User: The target is UPF0235 protein GX804_08975 from a Lentisphaerota bacterium.

Target sequence: MSAVDYSKYIRASGDGVRIAVHVVPRASRTELCGTYGEDSLKVRLRAPPVDGKANKELARFISKTLGVASRDVQLVSGMLGRDKVVHVSGVSSDFAAAKLESVSK

Starting nanobody, numbered sequentially: EVQLVESGGGLVQPGGSLRLSCTTSTSIIKFYFMGWYRQAPGKQRELVASIRKDGRAIYADSMKGRFTISRDNARNTVFLEMNNLTTEDTAVYYCNAVSSGGRNSQNSYWGQGTQVTVSS

Folding the sequences together gives this model.
Amino acid sequence: MSAVDYSKYIRASGDGVRIAVHVVPRASRTELCGTYGEDSLKVRLRAPPVDGKANKELARFISKTLGVASRDVQLVSGMLGRDKVVHVSGVSSDFAAAKLESVSK
Amino acid sequence: EVQLVESGGGLVQPGGSLRLSCTTSTSIIKFYFMGWYRQAPGKQRELVASIRKDGRAIYADSMKGRFTISRDNARNTVFLEMNNLTTEDTAVYYCNAVSSGGRNSQNSYWGQGTQVTVSS
């Protein structure tokens, strides 16, 4: 298996981190599936891309993976598109990278 | 040369309480935030709590109000008050501090950890 340097896709924010994600909706299960292009993590979502369901499923996946409350995960761009940026409060970038790497398929 | 030293761990009975301290070799006002993480044998490290320089705290969802993080700038120390402890809280507890690394990066510093063991 190739090792992905997740630190490239996680940018420091003063009170936490921002994570660049490309989502693939309507998947059979929600999972992190490596990278998309040069600047995003690829996340499959068990949710349709309608009525904000994909956005909610992404936020749920990230908060569960990092162990933070839902209110500490915020979608900050890409509400209507597949390329999204998620902000997570109160965690270091090295912790976030390690946790995301550990769950990557 | 930032150094973080944890203390206050030990053996405690279920239902008991402990107070962990993390003292730094430099002023803690320079850090964006500091926090506590824990790692049980065979498990991945997990967030317990984080506190910003302005005093706003973030808690892992699983802690459910049993733990309180606080900071004392004059003593360069961050505390974790742990109440109603169970065997599931047995772990090595690590202090973390985060400062600017410049150009959209962070410097992250970790202590050596203090063991907390909850056993009857």

All structures and binding changes here are computed predictions, unconfirmed by measurement.

In the binder's CDR3, Asn104 grazes target Arg11 and Ala12, and Ser108 hydrogen-bonds to target Asp94. With p.Asn104Asp/p.Ser108Arg, would binding remain the same?

Advisor: No, it is predicted to decrease greatly, and no reliable pose emerges. The new charges look complementary to target Arg11 and Asp94, but that does not ensure a fit. Neither substitution can be blamed alone.

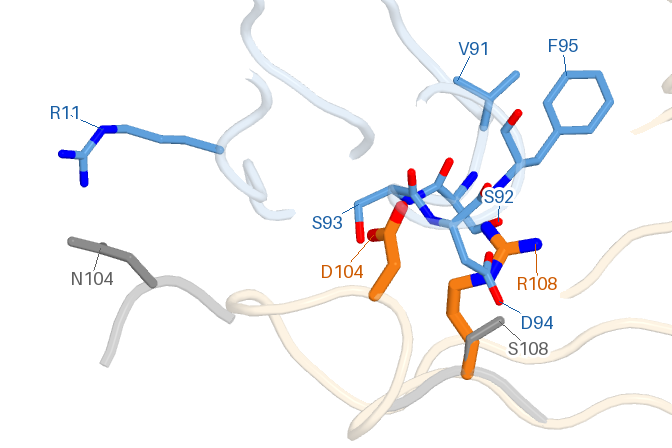
p.Asn104Asp/p.Ser108Arg laid onto the earlier pose near target Arg11 and Asp94, with old side chains gray, new ones orange and target residues blue. In every panel, a dashed line is a polar contact in that particular model; some don't hold up in repeat predictions, and the text doesn't count them.

User: Binder Ile58, in CDR2, rests against target Asp72 and Ser89. Does p.Ile58Glu give better affinity than the running best has?

Advisor: No, much poorer predicted affinity. The pose shifts, Glu58 only brushes target Val68, and binder Ser50 loses target Gly90. A carboxylate beside target Asp72 probably brings repulsion in place of packing.

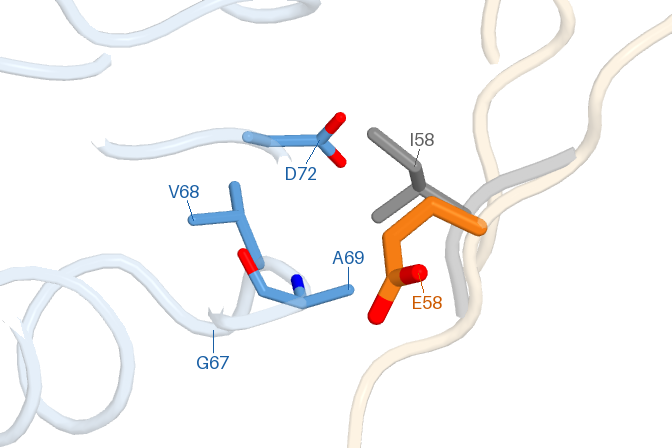
p.Ile58Glu near target Val68 and Asp72, with the old binder laid onto the new pose.

User: Binder Val98, in CDR3, sits against target Ser92. Is p.Val98Leu an upgrade?

Advisor: No, a large predicted downgrade. Leucine still meets target Ser92, but binder Phe33 no longer does, so the longer side chain may crowd its neighbour.

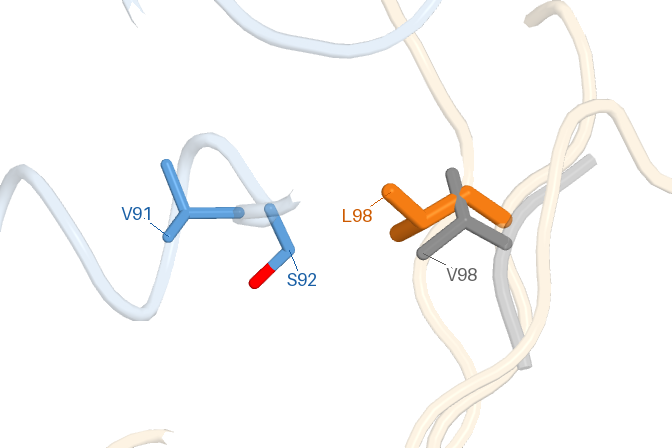
p.Val98Leu beside target Val91 and Ser92.

User: Binder Phe33, in CDR1, lies across target Asp15, Gly16 and Gly90 to Ser92, while binder Ser105 skims target Ala12. Would p.Phe33Pro/p.Ser105Ala leave binding unchanged?

Advisor: No, modelled binding falls sharply, with no dependable pose. Losing a ring that spans two target loops is a plausible cause, though this step does not isolate it.

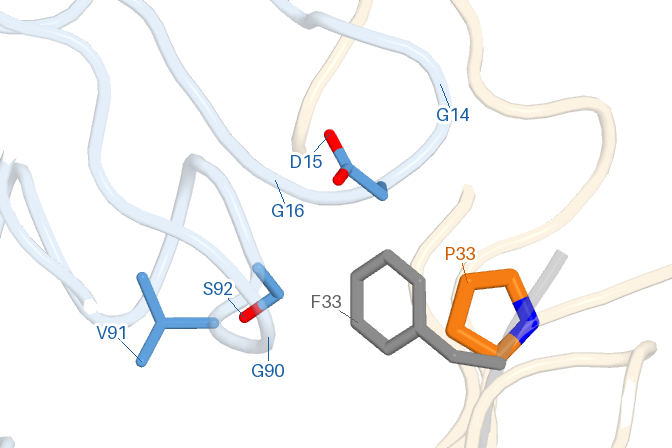
p.Phe33Pro laid onto the earlier pose near target Asp15, Gly16 and Gly90 to Ser92.

User: Binder Arg52, in CDR2, forms a salt bridge with target Asp15. Does p.Arg52His improve affinity?

Advisor: Yes, predicted affinity is better, and this becomes the running best. His52 packs against target Asp15 without the salt bridge. An exposed ion pair may be worth less here than close packing by a less flexible side chain.

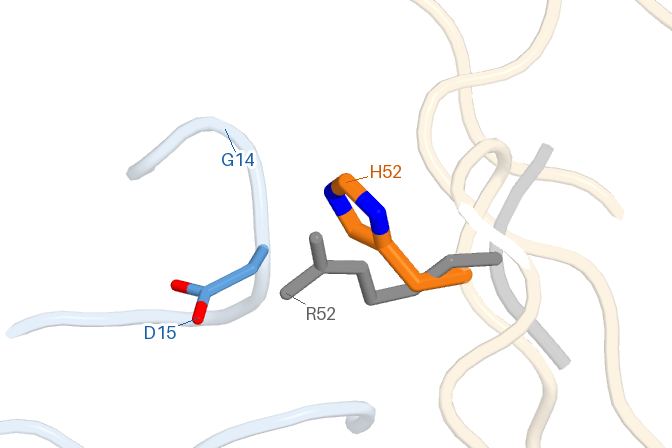
p.Arg52His beside target Gly14 and Asp15.

User: Binder Tyr32 leans on target Gly14, next to Phe33 with its broad contact. Is p.Tyr32Ile/p.Phe33Gly an upgrade?

Advisor: No, a steep downgrade in the prediction, which finds no convincing pose. Removing both rings probably strips CDR1 of much of its packing surface.

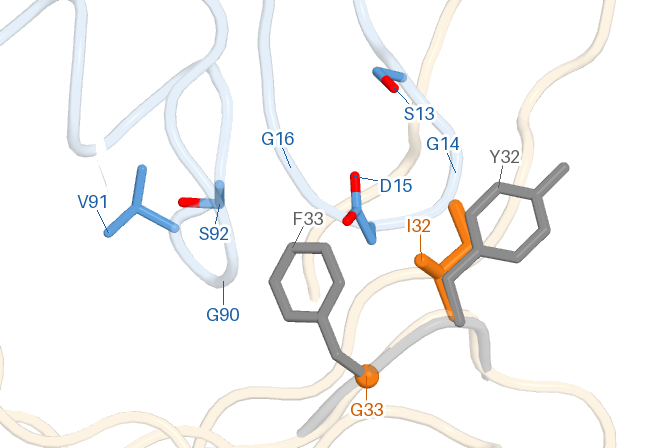
p.Tyr32Ile/p.Phe33Gly laid onto the earlier pose near target Gly14 to Gly16 and Gly90 to Ser92.

User: Binder Phe31, in CDR1, has no lasting target contact. If p.Phe31Ile were the only difference from the running best, would binding stay the same?

Advisor: No, it is expected to drop greatly. Ile31 makes no steady contact either, yet the pose shifts, parting binder Tyr37 from target Phe95 and binder Ser50 from target Gly90. Phe31 may support the loop's shape.

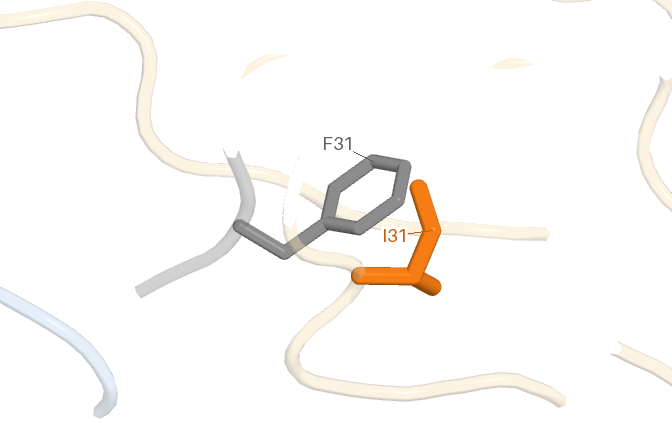
p.Phe31Ile, with no target residue close enough to be drawn.

User: Binder Tyr32 touches target Gly14, and binder His52 touches target Asp15. Does p.Tyr32Asn/p.His52Trp give better affinity?

Advisor: Yes, far better predicted affinity, and both substitutions enter the running best. Asn32 hydrogen-bonds to the backbone of target Gly14. Trp52 bonds to the backbone of target Asp15 and packs against that residue, Ser89 and Gly90. Elsewhere, binder Arg45, Asp61 and Asn104 engage target Lys99, Ala69 and Arg11, respectively. Backbone bonding and broader packing may both help, but the credit cannot be divided.

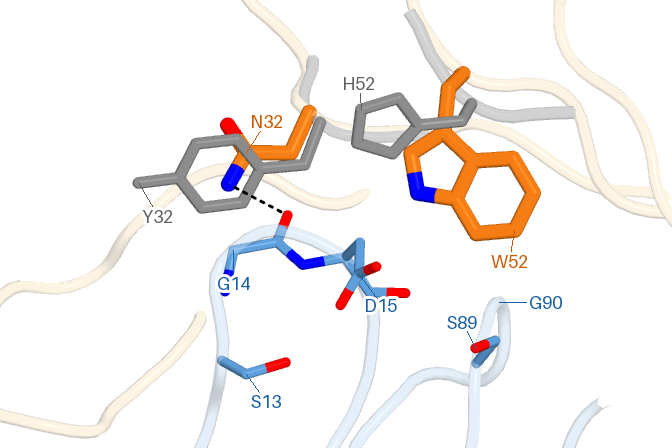
p.Tyr32Asn/p.His52Trp beside target Gly14, Asp15, Ser89 and Gly90.

User: Binder Trp52 now spans target Asp15, Ser89 and Gly90, and binder Ser108 bonds to target Asp94. Is p.Trp52Arg/p.Ser108Tyr an upgrade?

Advisor: No, a large computed downgrade. Arg52 restores the salt bridge to target Asp15 but gives up the backbone bond and the wider packing. Tyr108 touches target Asp94 without hydrogen bonding, and binder Arg56 comes near the like-charged target Arg71. Any of these could contribute.

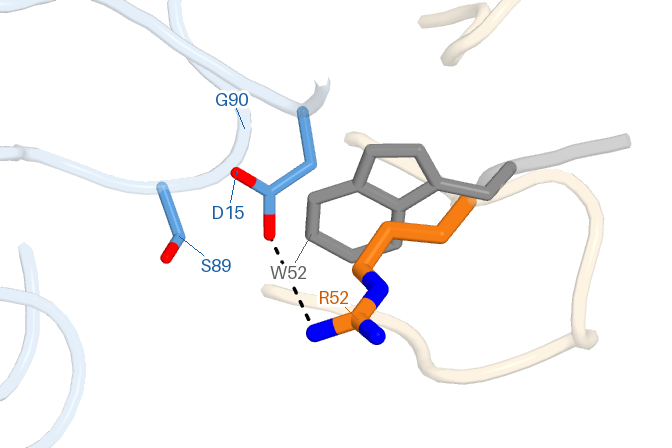
p.Trp52Arg beside target Asp15, Ser89 and Gly90.

User: Binder Phe33 covers target Asp15, Gly16, Gly90 and Val91, while binder Arg56, in CDR2, grazes target Asp15. Would binding hold steady with p.Phe33Thr/p.Arg56Asn?

Advisor: No, it is predicted to weaken greatly. The nanobody adopts a different pose, with Thr33 bonding to the backbone of target Ala12 and Asn56 against target Arg11. Losing the ring may unseat it, though the effects are not separated.

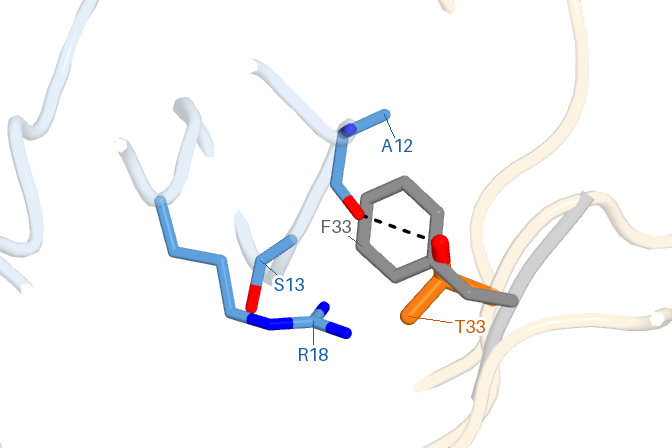
p.Phe33Thr near target Ala12, Ser13 and Arg18, with the old binder laid onto the new pose.

User: Binder Val98 still contacts target Ser92. Does p.Val98Ser raise affinity?

Advisor: No, modelled affinity is much poorer, and the pose becomes uncertain. Serine is smaller and polar, leucine was longer, and both fare badly, suggesting a need for compact nonpolar packing.

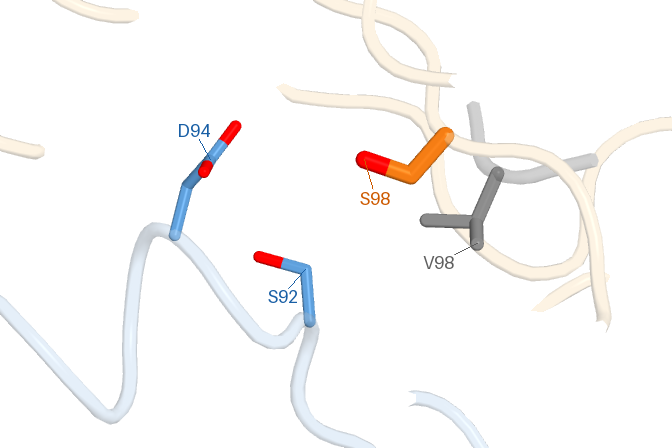
p.Val98Ser near target Ser92 and Asp94.

User: Is p.Phe33Leu, replacing the binder's ring over target Asp15, Gly16, Gly90 and Val91, an upgrade?

Advisor: No, a major predicted downgrade. The pose shifts, Leu33 lands on target Phe95, and binder Asn32 loses its bond to target Gly14. Hydrophobicity alone seems insufficient, perhaps because a flat ring lies better against glycine-containing loops.

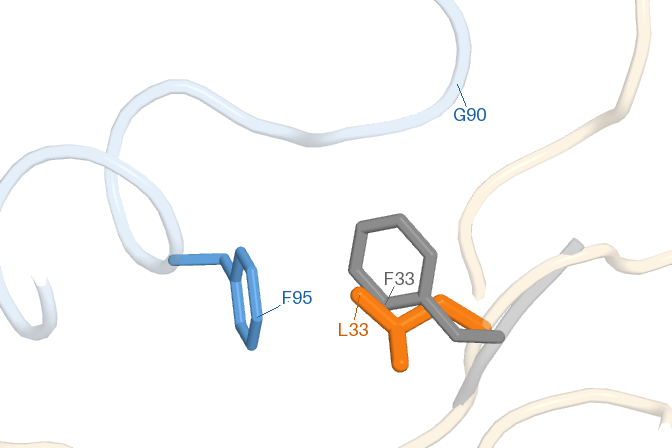
p.Phe33Leu near target Gly90 and Phe95, with the old binder laid onto the new pose.

User: Binder Gln106, in CDR3, nestles against target Ala12, Ser92 and Ser93, bonding to the Gly16 backbone and to Ser93's backbone and side chain. Binder Ser108 bonds to target Asp94. Would p.Gln106Gly/p.Ser108Tyr leave binding the same?

Advisor: No, computed binding decreases sharply, with no trustworthy pose. Glycine cannot supply the amide's hydrogen bonds, which probably matters, but the bulky tyrosine may share the blame.

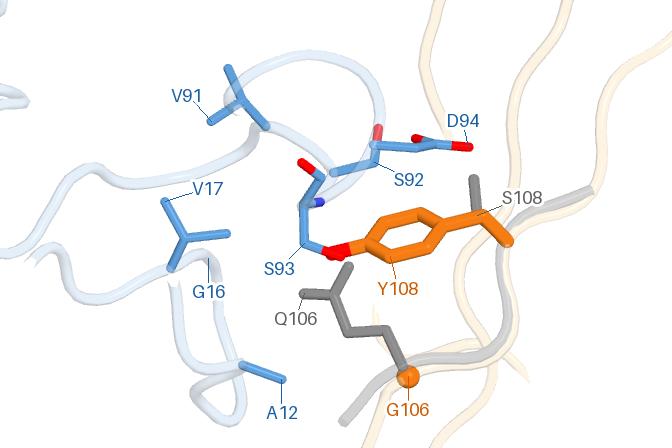
p.Gln106Gly/p.Ser108Tyr laid onto the earlier pose near target Ala12, Gly16, Ser93 and Asp94.

User: Does p.Phe33Tyr, adding a hydroxyl to the binder ring that spans target Asp15, Gly16, Gly90 and Val91, give better affinity?

Advisor: No, far poorer predicted affinity. Tyr33 bonds to the backbone of target Val91 and Ser92 but packs only against Val91. Binder Asn32 loses its Gly14 bond, and binder Trp52 leaves target Ser89 and Gly90. Accommodating the hydroxyl apparently costs more than its bonds return.

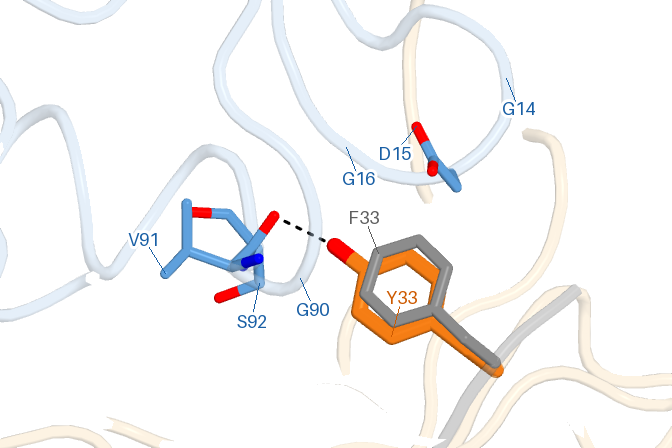
p.Phe33Tyr among target Asp15, Gly16 and Gly90 to Ser92.

User: With binder Trp52 on target Asp15, Ser89 and Gly90, and binder Ser108 bonded to target Asp94, is p.Trp52Arg/p.Ser108Asn an upgrade?

Advisor: No, the prediction is a large downgrade. Arg52 again pairs with target Asp15, Asn108 touches target Asp94 without bonding, and binder Trp110 loses its hold on Asp94. Disruption around that aspartate may add to the cost of arginine.

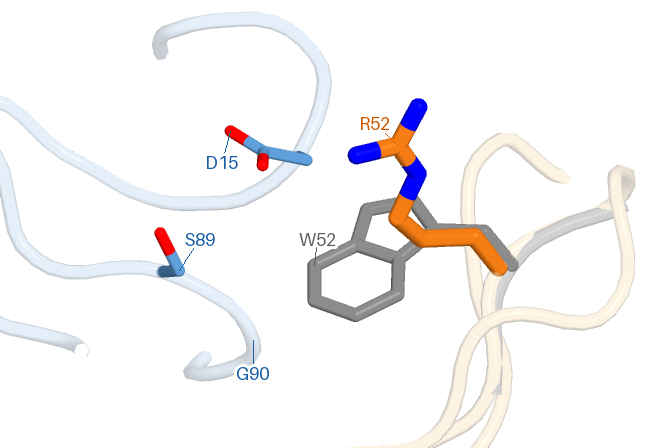
p.Trp52Arg near target Asp15, Ser89 and Gly90.

User: Binder Val98 rests on target Ser92. Now that the running best has Asn32 and Trp52, would p.Val98Leu leave binding unchanged?

Advisor: No, predicted binding again falls greatly. Leu98 keeps target Ser92, but binder Phe33 loses target Gly16 and Val91. The ring suffers in both backgrounds, which supports crowding as the cause.

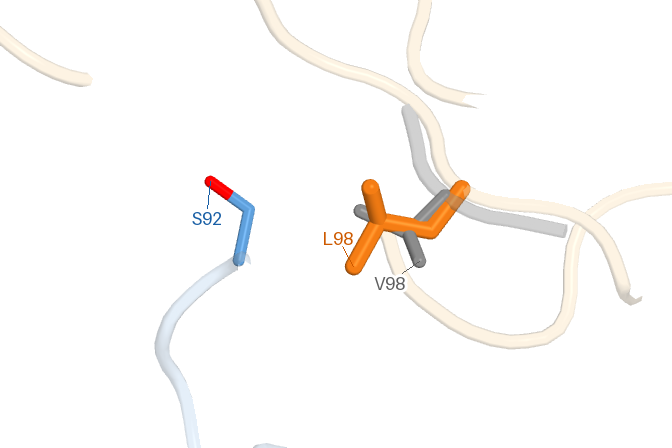
p.Val98Leu beside target Ser92.

User: Binder Ile58 contacts target Asp72 and Gly90, and binder Tyr59 brushes target Ala69. Does p.Ile58Val/p.Tyr59Trp improve affinity?

Advisor: No, expected affinity is poorer. Val58 keeps target Asp72 but no longer reaches Gly90, while Trp59 only grazes target Ala69 and Asp72. The added bulk seems not to repay the lost packing, though neither substitution is isolated.

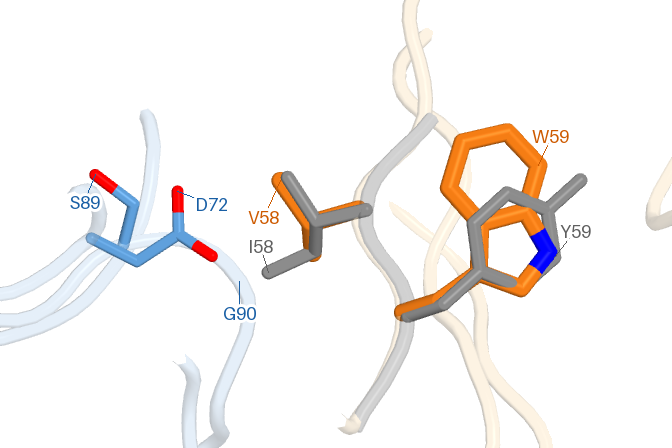
p.Ile58Val/p.Tyr59Trp near target Asp72, Ser89 and Gly90.

User: Is p.Trp52Leu, replacing the binder residue that bonds to target Asp15 and reaches Ser89 and Gly90, an upgrade?

Advisor: No, more of a predicted sidegrade, so Trp52 stays. Leu52 packs only against target Asp15, while binder Phe33 regains target Ser92. Tryptophan's extra contacts therefore look dispensable, and uncharged packing against Asp15 may be what counts.

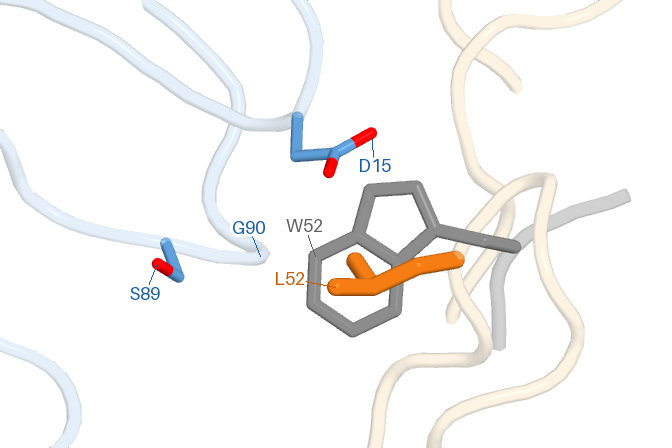
p.Trp52Leu near target Asp15, Ser89 and Gly90.

User: Binder Ser50, in CDR2, sits against target Gly90 and bonds to its backbone. Binder Asn104 touches target Arg11 and shares a backbone hydrogen bond with target Ala12. Would binding remain the same with p.Ser50Asn/p.Asn104Ser?

Advisor: No, it is predicted to decrease greatly. Ser104 preserves those contacts, but Asn50 loses the hydrogen bond, and binder Phe33 comes off target Gly90. That points to crowding at position 50, without proving it.

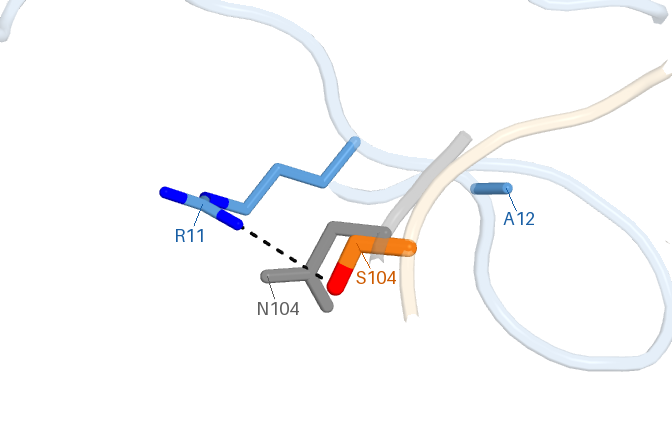
p.Asn104Ser beside target Arg11 and Ala12.

User: Which design is best overall?

Advisor: The one carrying p.Tyr32Asn/p.Arg52Trp relative to the start, reached through His52. It has a confidently modelled interface and far better predicted binding than the starting nanobody.

Final sequence: EVQLVESGGGLVQPGGSLRLSCTTSTSIIKFNFMGWYRQAPGKQRELVASIWKDGRAIYADSMKGRFTISRDNARNTVFLEMNNLTTEDTAVYYCNAVSSGGRNSQNSYWGQGTQVTVSS

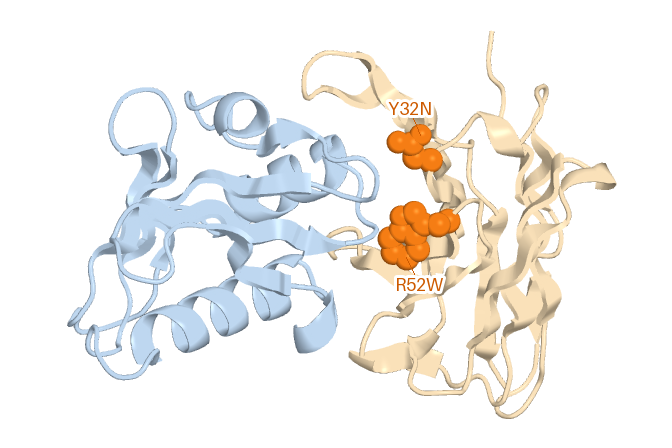
The final complex, with the target pale blue, the binder pale orange and the side chains changed by p.Tyr32Asn/p.Arg52Trp as orange spheres.

User: What does this target want from a binder?

Advisor: The predictions favor a close fit to the target's Ser13 to Gly16 loop and its Ser89 to Phe95 stretch. On the binder, they favor phenylalanine at 33 to span the two, compact valine at 98, and an uncharged packing residue at 52, either tryptophan or leucine. Isoleucine suits 58, and Phe31 is worth keeping despite its lack of contact.

Around that core, the favored design has hydrogen bonds from binder Asn32 to target Gly14, Ser50 to target Gly90, Gln106 to target Gly16 and Ser93, and Ser108 and Trp110 to target Asp94. No step isolates their individual value.

The predictions argue against an acid beside target Asp72, arginine at binder position 52 merely for a salt bridge, and even conservative substitutions at 33 or 98. Larger side chains at 50 and 108 also look risky, although they appear only in paired substitutions.